The target was a response regulator from Actinomycetes, possibly a single domain of it.

Target sequence: MLTVSVVDDDQMLLDGIRAWLATVADVTLRRTARTVDELLDGDVRADDVVILDLLLADHSDPVDNVRRLVAAGSRVLVISVVASAEQGRRVVRAGAAGYLTKDHDLGALLDTVREVAAYGEVHSPSWRSPGWPTAARTDRCSRRRNARSCWRTPRG

Starting minibinder: QEERKFRDRALRVLRLAARRFRAFLRRIAENPDEMDREELREKIDKKLRKFLFVMALIFKAARR

Co-folded model of the target and the binder:
């Protein structure tokens, strides 16, 4: 049983998500909130995934919103009605488990929620536009075979 | 039976969504100078996209 909370300022969307998730047996909608502050007044660690709308009516910074929820112990899936590779990179670098656009393929949204709950990040590209970041760890400057290239010693 | 239950939920969600969208448009009409034309267009577009997202949620539930 997965527990999900949603942050979105649009009550129409919150009502729709509530009705939709009521038909999904393995997912429980725990809370809806209109702002991140409102959600943080409760215990976000009770949620396996928090679905966060990118642009909220309180004009809060999307990056700060993600950082605050992650710092409180939440796995954050950011969704947006407008695709932006730049905003996607920003929120993933801030610790979001994924960034998806709101489109008509809602099967991918539910599968993405399950992936985040199971693995902590999105591995499937089905909800991402080509070229969008997959996770904060997608940079290849790692301690593997590329470490020497990234360091470029003074001798080289 | 399942179709009847879905139809009832879908109609309730649609009625509520339509009521909220109409109230949104009424507030704009009653405050015509609150936003410039570009801000107004963006706000209406965002609300419409969220309405369409709600429709998609309802259809996904029906296609189980």
């Amino acid at each position: 049983m997965l527990t999900v909370s949603v942050v979105d300022d649009d009550q129409m969307l919150l009502d729709g998500i509530r009705a939709w998730l009521a038909t999904v047996a393995d997912v429980t909608l725990r809370r809806t909130a209109r702002t991140v502050d409102e959600l943080l007044d409760g215990d976000v660690r009770a949620d396996d995934v928090v679905i966060l709308d990118l642009l909220l009516a309180d004009h809060s910074d999307p990056v700060d919103n993600v950082r605050r929820l992650v710092a409180a112990g939440s796995r954050v899936l950011v969704i947006s009605v407008v695709a932006s590779a730049e905003q996607g990179r920003r929120v993933v670098r801030a610790g979001a488990a994924g960034y998806l656009t709101k489109d008509h393929d809602l099967g991918a949204l539910l599968d993405t929620v399950r992936e985040v709950a199971a693995y902590g990040e999105v591995h499937s590209p089905s909800w991402r536009s080509p070229g969008w970041p997959t996770a904060a760890r997608t940079d290849r400057c790692s301690r593997r075979r590329n470490a020497r290239s990234c360091w470029r010693t003074p001798r080289g | 039976q399942e179709e009847r239950k879905f139809r009832d939920r879908a109609l309730r969600v649609l009625r509520l969504a339509a009521r909220r969208f109409r109230a949104f448009l009424r507030r704009i009409a009653e405050n015509p100078d609150e936003m410039d034309r570009e801000e107004l267009r963006e706000k209406i577009d965002k609300k419409l996209r969220k309405f369409l997202f709600v429709m998609a949620l309802i259809f996904k539930a029906a296609r189980r």

All structures and binding outcomes here were predicted by computation, not measured.

The first mutant put methionine in place of Ala61, in the binder's second helix, and was predicted to boost binding. The starting design could not be placed reliably on the target, whereas Met61 now lay against the target's Ala19, Trp20 and Thr23. Its long, flexible side chain probably covered a largely nonpolar patch beyond alanine's reach. This mutant became the parent sequence.

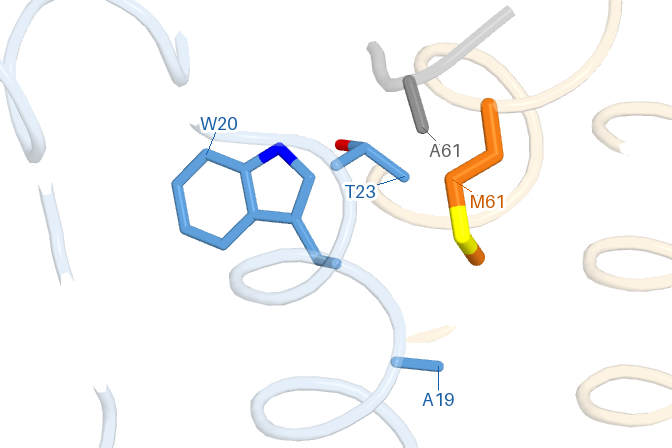
Methionine (orange) in place of Ala61 (gray) is shown with target Ala19, Trp20 and Thr23 (blue). Dashes in these pictures mark polar contacts in a single prediction; the text counts only contacts that most of the models share.

Methionine in place of Arg20, together with leucine in place of Phe53, was predicted to be severely damaging. In the first helix, Arg20 had formed a salt bridge with target Asp15 and leaned on Gln11 and Met12; in the second, Phe53 had met target Leu13, Ile17 and Leu106. The mutant had no dependable bound structure and was dropped. Losing the charge pair was a plausible cause, though neither swap was tested alone.

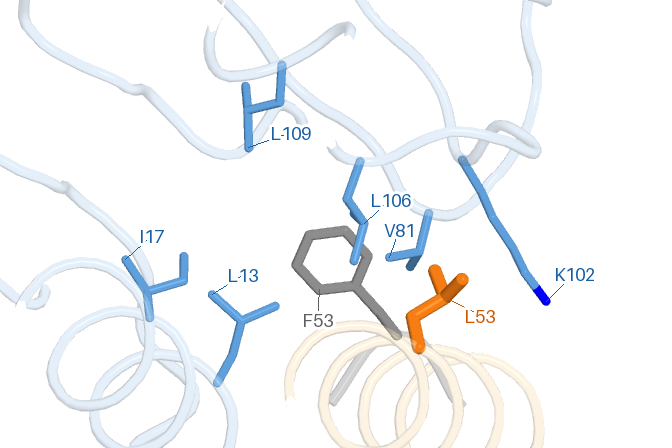
Leucine in place of Phe53 is overlaid on the parent's pose near target Leu13, Ile17 and Leu106.

With arginine in place of Lys46 and asparagine in place of Arg64, predicted affinity was essentially unchanged. Lys46, in the second helix, had hydrogen-bonded to the backbone of target Leu55, while arginine only grazed that residue, Val81 and Val82. At the binder's tail, Asn64 brushed target Thr23, where arginine had made no lasting contact. The backbone bond seemed dispensable, and the parent sequence stayed.

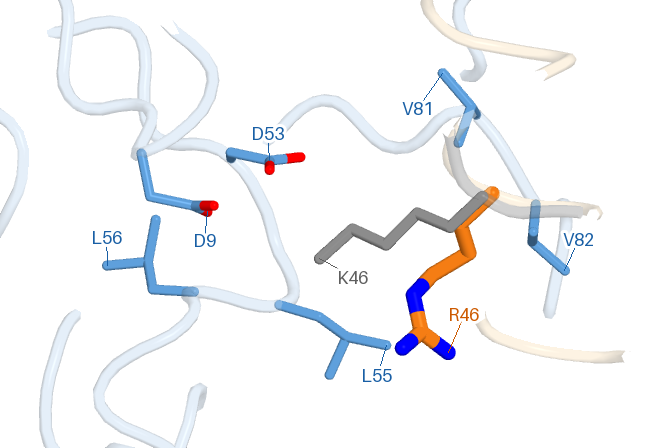
Arginine in place of Lys46 appears beside target Leu55, Val81 and Val82.

The next mutant combined asparagine in place of Val13, valine in place of Phe53 and methionine in place of Val54, and was predicted to diminish binding sharply. Val13 had skimmed target Gly16 and Ala19 from the first helix, while Phe53 and Val54 together had covered target Met12, Leu13, Ile17 and Leu106. No convincing complex emerged, and the swaps were discarded. Reshaping two adjacent hydrophobic residues may have spoiled the fit, but no single swap could be blamed.

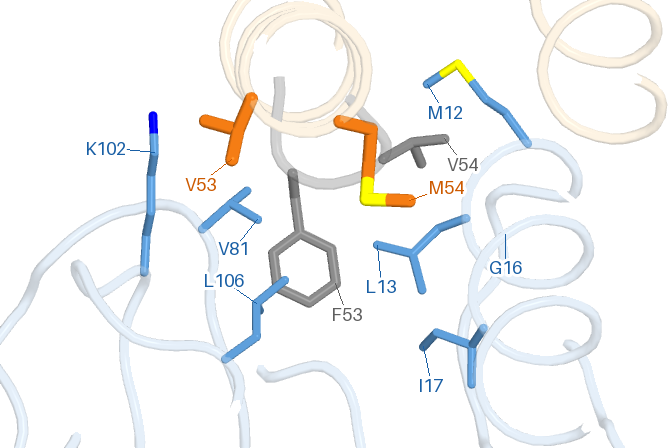
Valine in place of Phe53 and methionine in place of Val54 are superimposed on the parent's pose by target Met12, Leu13, Ile17 and Leu106.

On its own, isoleucine in place of Phe53 was predicted to be tolerated. It kept the contact with target Leu13 and reached Lys102, but gave up Ile17 and Leu106, and binder Met61 slipped off target Thr23. An aromatic ring was apparently not essential here. With nothing gained, the parent sequence kept phenylalanine.

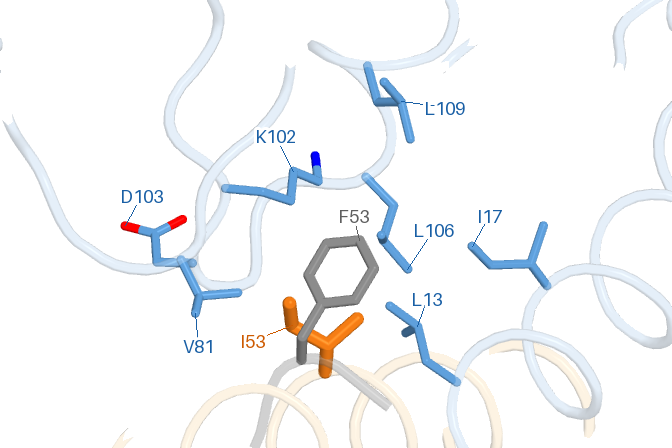
Isoleucine in place of Phe53 is drawn among target Leu13, Ile17, Lys102 and Leu106.

Predicted affinity was higher with methionine in place of Leu57. Both side chains reached from the second helix to target Gly16, Ile17, Trp20 and Leu106, so unbranched methionine may simply have conformed better to the same hydrophobic surface. Nearby, binder Lys60 came to rest on target Trp20, while binder Phe53 left target Ile17. The swap was carried forward.

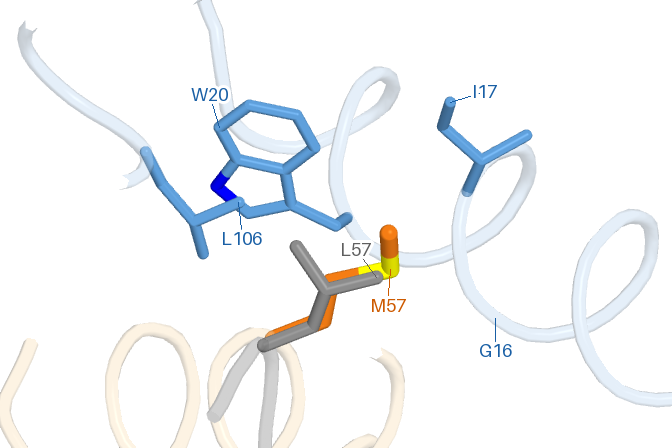
Target Gly16, Ile17, Trp20 and Leu106 are shown around methionine in place of Leu57.

Arginine in place of Lys50 was predicted to be highly damaging. From the second helix, lysine had formed salt bridges with target Asp8 and Asp53 while lying against Asp10, Leu13 and Val81. Arginine preserved the charge, yet the binder's placement became uncertain. Its broad, flat guanidinium group probably did not fit an acidic site that accepted lysine's compact amino group. Lys50 was retained.

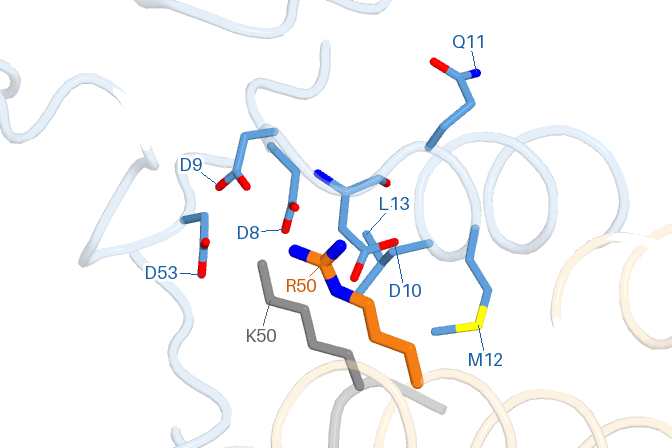
Arginine in place of Lys50 is laid onto the parent's pose near target Asp8, Asp10, Leu13 and Asp53.

Pairing isoleucine in place of Lys47 with tyrosine in place of Arg49 made predicted affinity much lower. In the second helix, Lys47 had made a salt bridge with target Asp10 and touched Met12, and Arg49 had rested on target Val81. The mutant could not be docked with confidence and was set aside. It lacked two positive charges near an acidic target loop, a likely cost, although the individual effects were not separated.

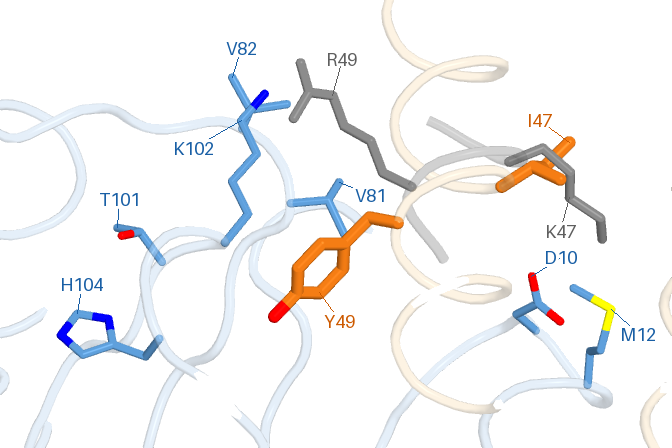
Isoleucine in place of Lys47 and tyrosine in place of Arg49 appear with target Asp10, Met12 and Val81.

Serine in place of Ala17, in the first helix, was predicted to be neutral. Like alanine, it sat against target Met12, suggesting room for a small hydroxyl group but no benefit from it. The parent sequence was left as it was.

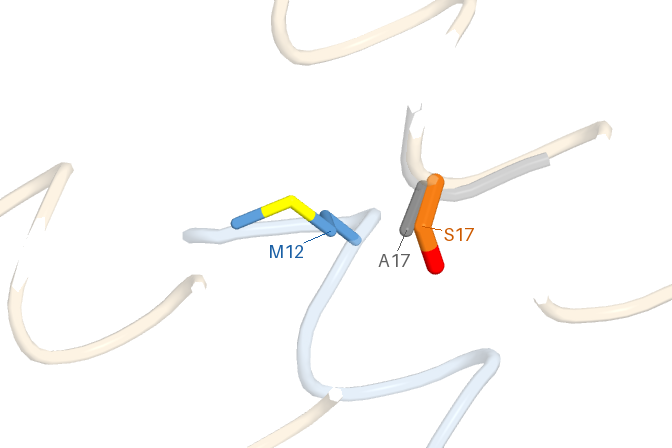
Serine in place of Ala17 is shown next to target Met12.

Leucine in place of Ala17 was predicted to diminish binding greatly. Alanine's contact with target Met12 gave way to a complex too uncertain to interpret. Given the serine result, size was the likelier problem than polarity: leucine probably crowded the target methionine. Alanine stayed.

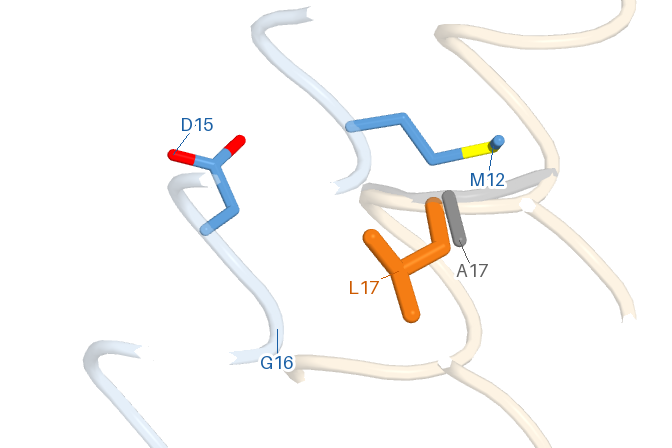
Leucine in place of Ala17 is drawn with target Met12, Asp15 and Gly16.

A mutant with asparagine in place of Phe6 and glutamine in place of Arg64 was predicted to be strongly advantageous. Neither old residue had held a consistent contact with the target. Now Gln64 hydrogen-bonded to target Thr23, and Asn6, in the first helix, lightly touched the same threonine. The new bond or the removal of an unengaged aromatic ring might have helped, but neither swap could claim the gain alone. Both entered the parent sequence.

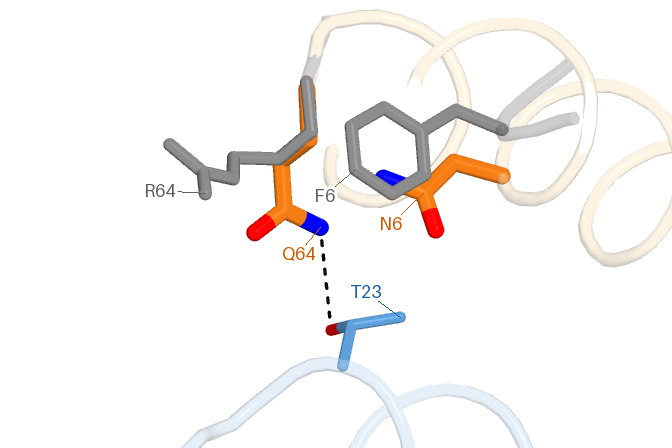
Asparagine in place of Phe6 and glutamine in place of Arg64 are shown with target Thr23.

Phenylalanine in place of Leu16, lysine in place of Ala17 and valine in place of Ala56 together gave far lower predicted affinity. The original residues had, respectively, grazed target Asp15, rested on Met12 and met His104. All three grew larger, and the mutant lacked a trustworthy binding orientation, so it was rejected. Crowding at binder position 17 would agree with the leucine result, though the other swaps may have contributed.

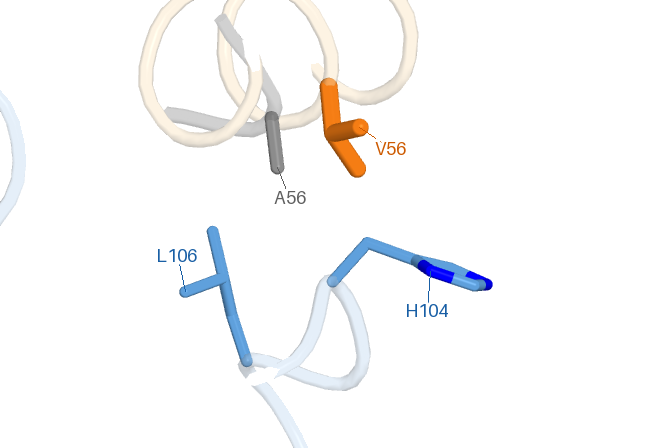
Valine in place of Ala56 is overlaid on the parent's pose beside target His104 and Leu106.

Threonine in place of Val13, alanine in place of Pro32 and aspartate in place of Lys60 were jointly predicted to boost binding. Thr13 settled against target Ala19, which valine had only skimmed, and binder Leu16 closed onto target Asp15. In the second helix, Asp60 kept lysine's contacts with target Trp20 and Leu106 and added a hydrogen bond to Trp20, presumably through the indole NH. Binder position 32 stayed out of the interface, although alanine generally suits a helix better than proline. All three swaps were kept, their separate contributions unknown.

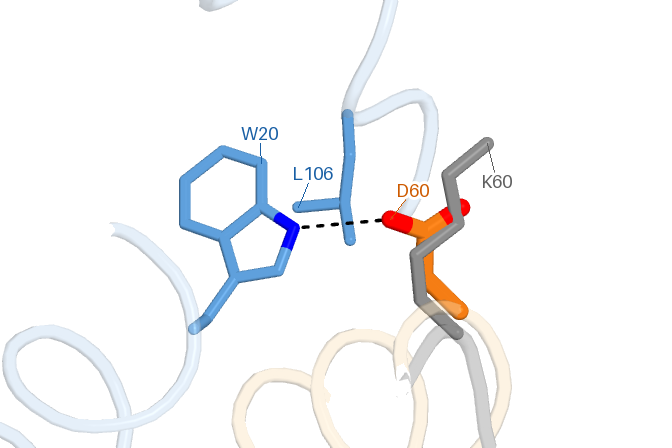
Aspartate in place of Lys60 appears alongside target Trp20 and Leu106.

Alanine in place of Arg4 left predicted affinity about the same. Neither residue, near the start of the first helix, engaged the target steadily, which probably explained the indifference. The swap was not adopted.

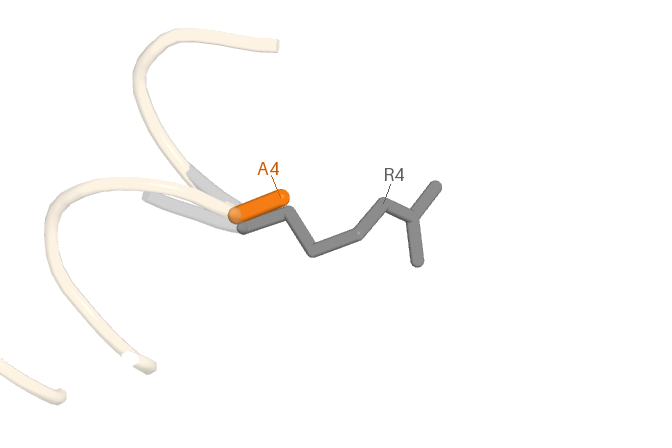
Alanine in place of Arg4 is shown with the old binder laid onto the new pose and no target residue close enough to draw.

Leucine in place of Arg9, serine in place of Asp36 and leucine in place of Met55 were predicted to be tolerated as a set. Arg9, in the first helix, had lain across target Ala19 and Thr23, whereas leucine reached only Ala19. Binder Asn6 pressed closer to Thr23, perhaps compensating, and binder Ala17 lost target Met12. Positions 36, in the binder's connecting loop, and 55, in its second helix, had no stable target partner before or after. The parent sequence stood.

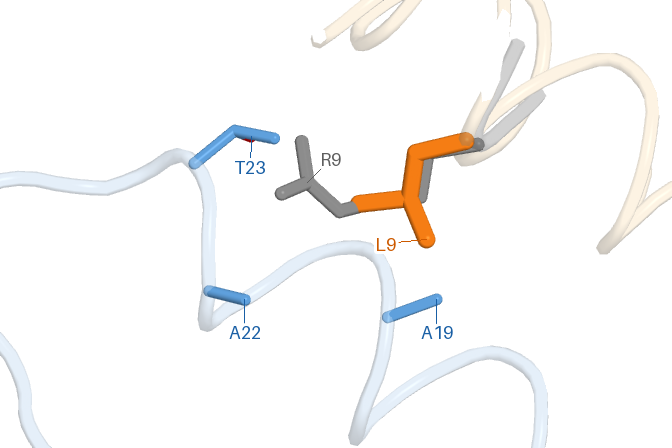
Leucine in place of Arg9 is drawn near target Ala19, Ala22 and Thr23.

Tryptophan in place of Thr13 was predicted to be very damaging. The ring kept the contact with target Ala19 and added Asp15, but binder Arg9 lost both Ala19 and Thr23 on the target. The bulky indole may have gained its own contact by pushing a neighboring stretch of the first helix away. Threonine was kept.

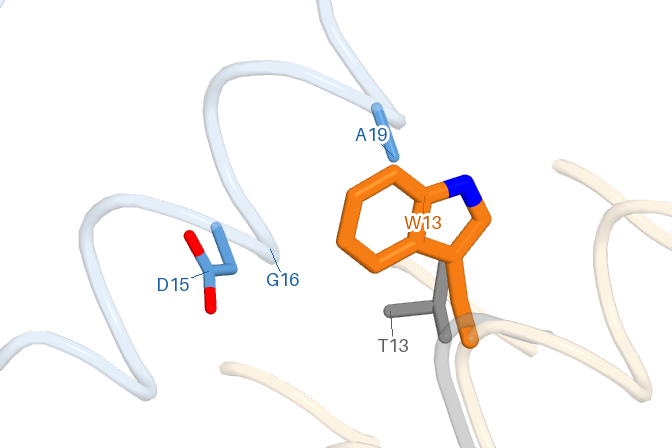
Tryptophan in place of Thr13 is shown by target Asp15, Gly16 and Ala19.

With tryptophan in place of Val54, predicted affinity was again much lower. Both residues touched target Met12 and Leu13, and binder Phe53 even gained target Leu109, so the contacts did not explain the loss. The ring may have been too large for this part of the second helix, and valine remained.

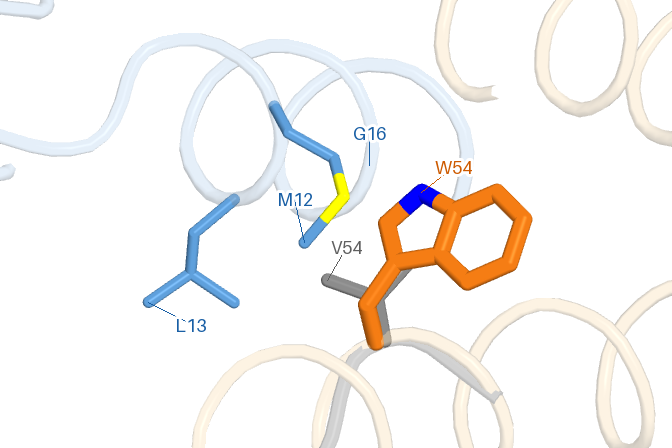
Tryptophan in place of Val54 appears with target Met12, Leu13 and Gly16.

Leucine in place of Arg49, combined with asparagine in place of Gln64, was predicted to make little difference to binding. Leu49 preserved the contact with target Val81 and added Lys102, while the shorter Asn64 lost the hydrogen bond to target Thr23. Target Lys102 also lost its contact with binder Phe53 and its unfavorable closeness to the positive charge of binder Lys50. Gains and losses may have cancelled, or each may have mattered little. Neither swap was carried forward.

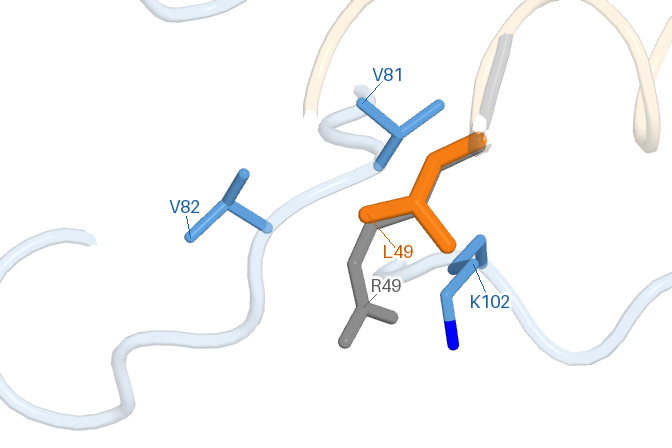
Leucine in place of Arg49 is drawn with target Val81, Val82 and Lys102.

The best design overall carried Asn6, Thr13, Ala32, Met57, Asp60, Met61 and Gln64, and its predicted affinity was far higher than the starting design's, with a confidently modelled interface.

Final sequence: QEERKNRDRALRTLRLAARRFRAFLRRIAENADEMDREELREKIDKKLRKFLFVMAMIFDMARQ

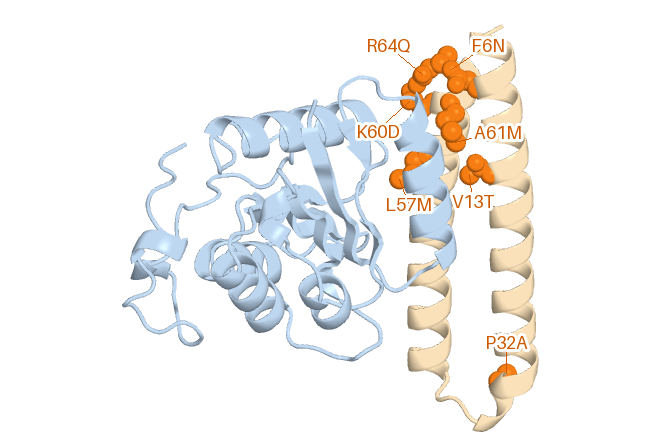
The whole final complex shows the target in pale blue, the binder in pale orange and the side chains that differ from the start as orange spheres.

Against this target, the predictions favored a second helix offering positive charges followed by hydrophobic side chains. Binder Lys47 paired with target Asp10, and binder Lys50 with target Asp8 and Asp53. Phenylalanine or isoleucine at binder position 53 and a compact valine at 54 covered the area around target Leu13. Flexible methionines at 57 and 61, each advantageous as a single swap, lay against target Trp20. Asp60 and Gln64 added hydrogen bonds to target Trp20 and Thr23, though their benefit was never isolated.

On the first helix, the predictions favored keeping Arg20 opposite target Asp15, a small alanine or serine at 17 against target Met12, and a modest side chain such as threonine at 13 beside target Ala19. They argued against arginine at binder position 50, leucine at 17 and tryptophan at 13 or 54, and, less certainly, against giving up the salt bridges made by the binder's Arg20 and Lys47.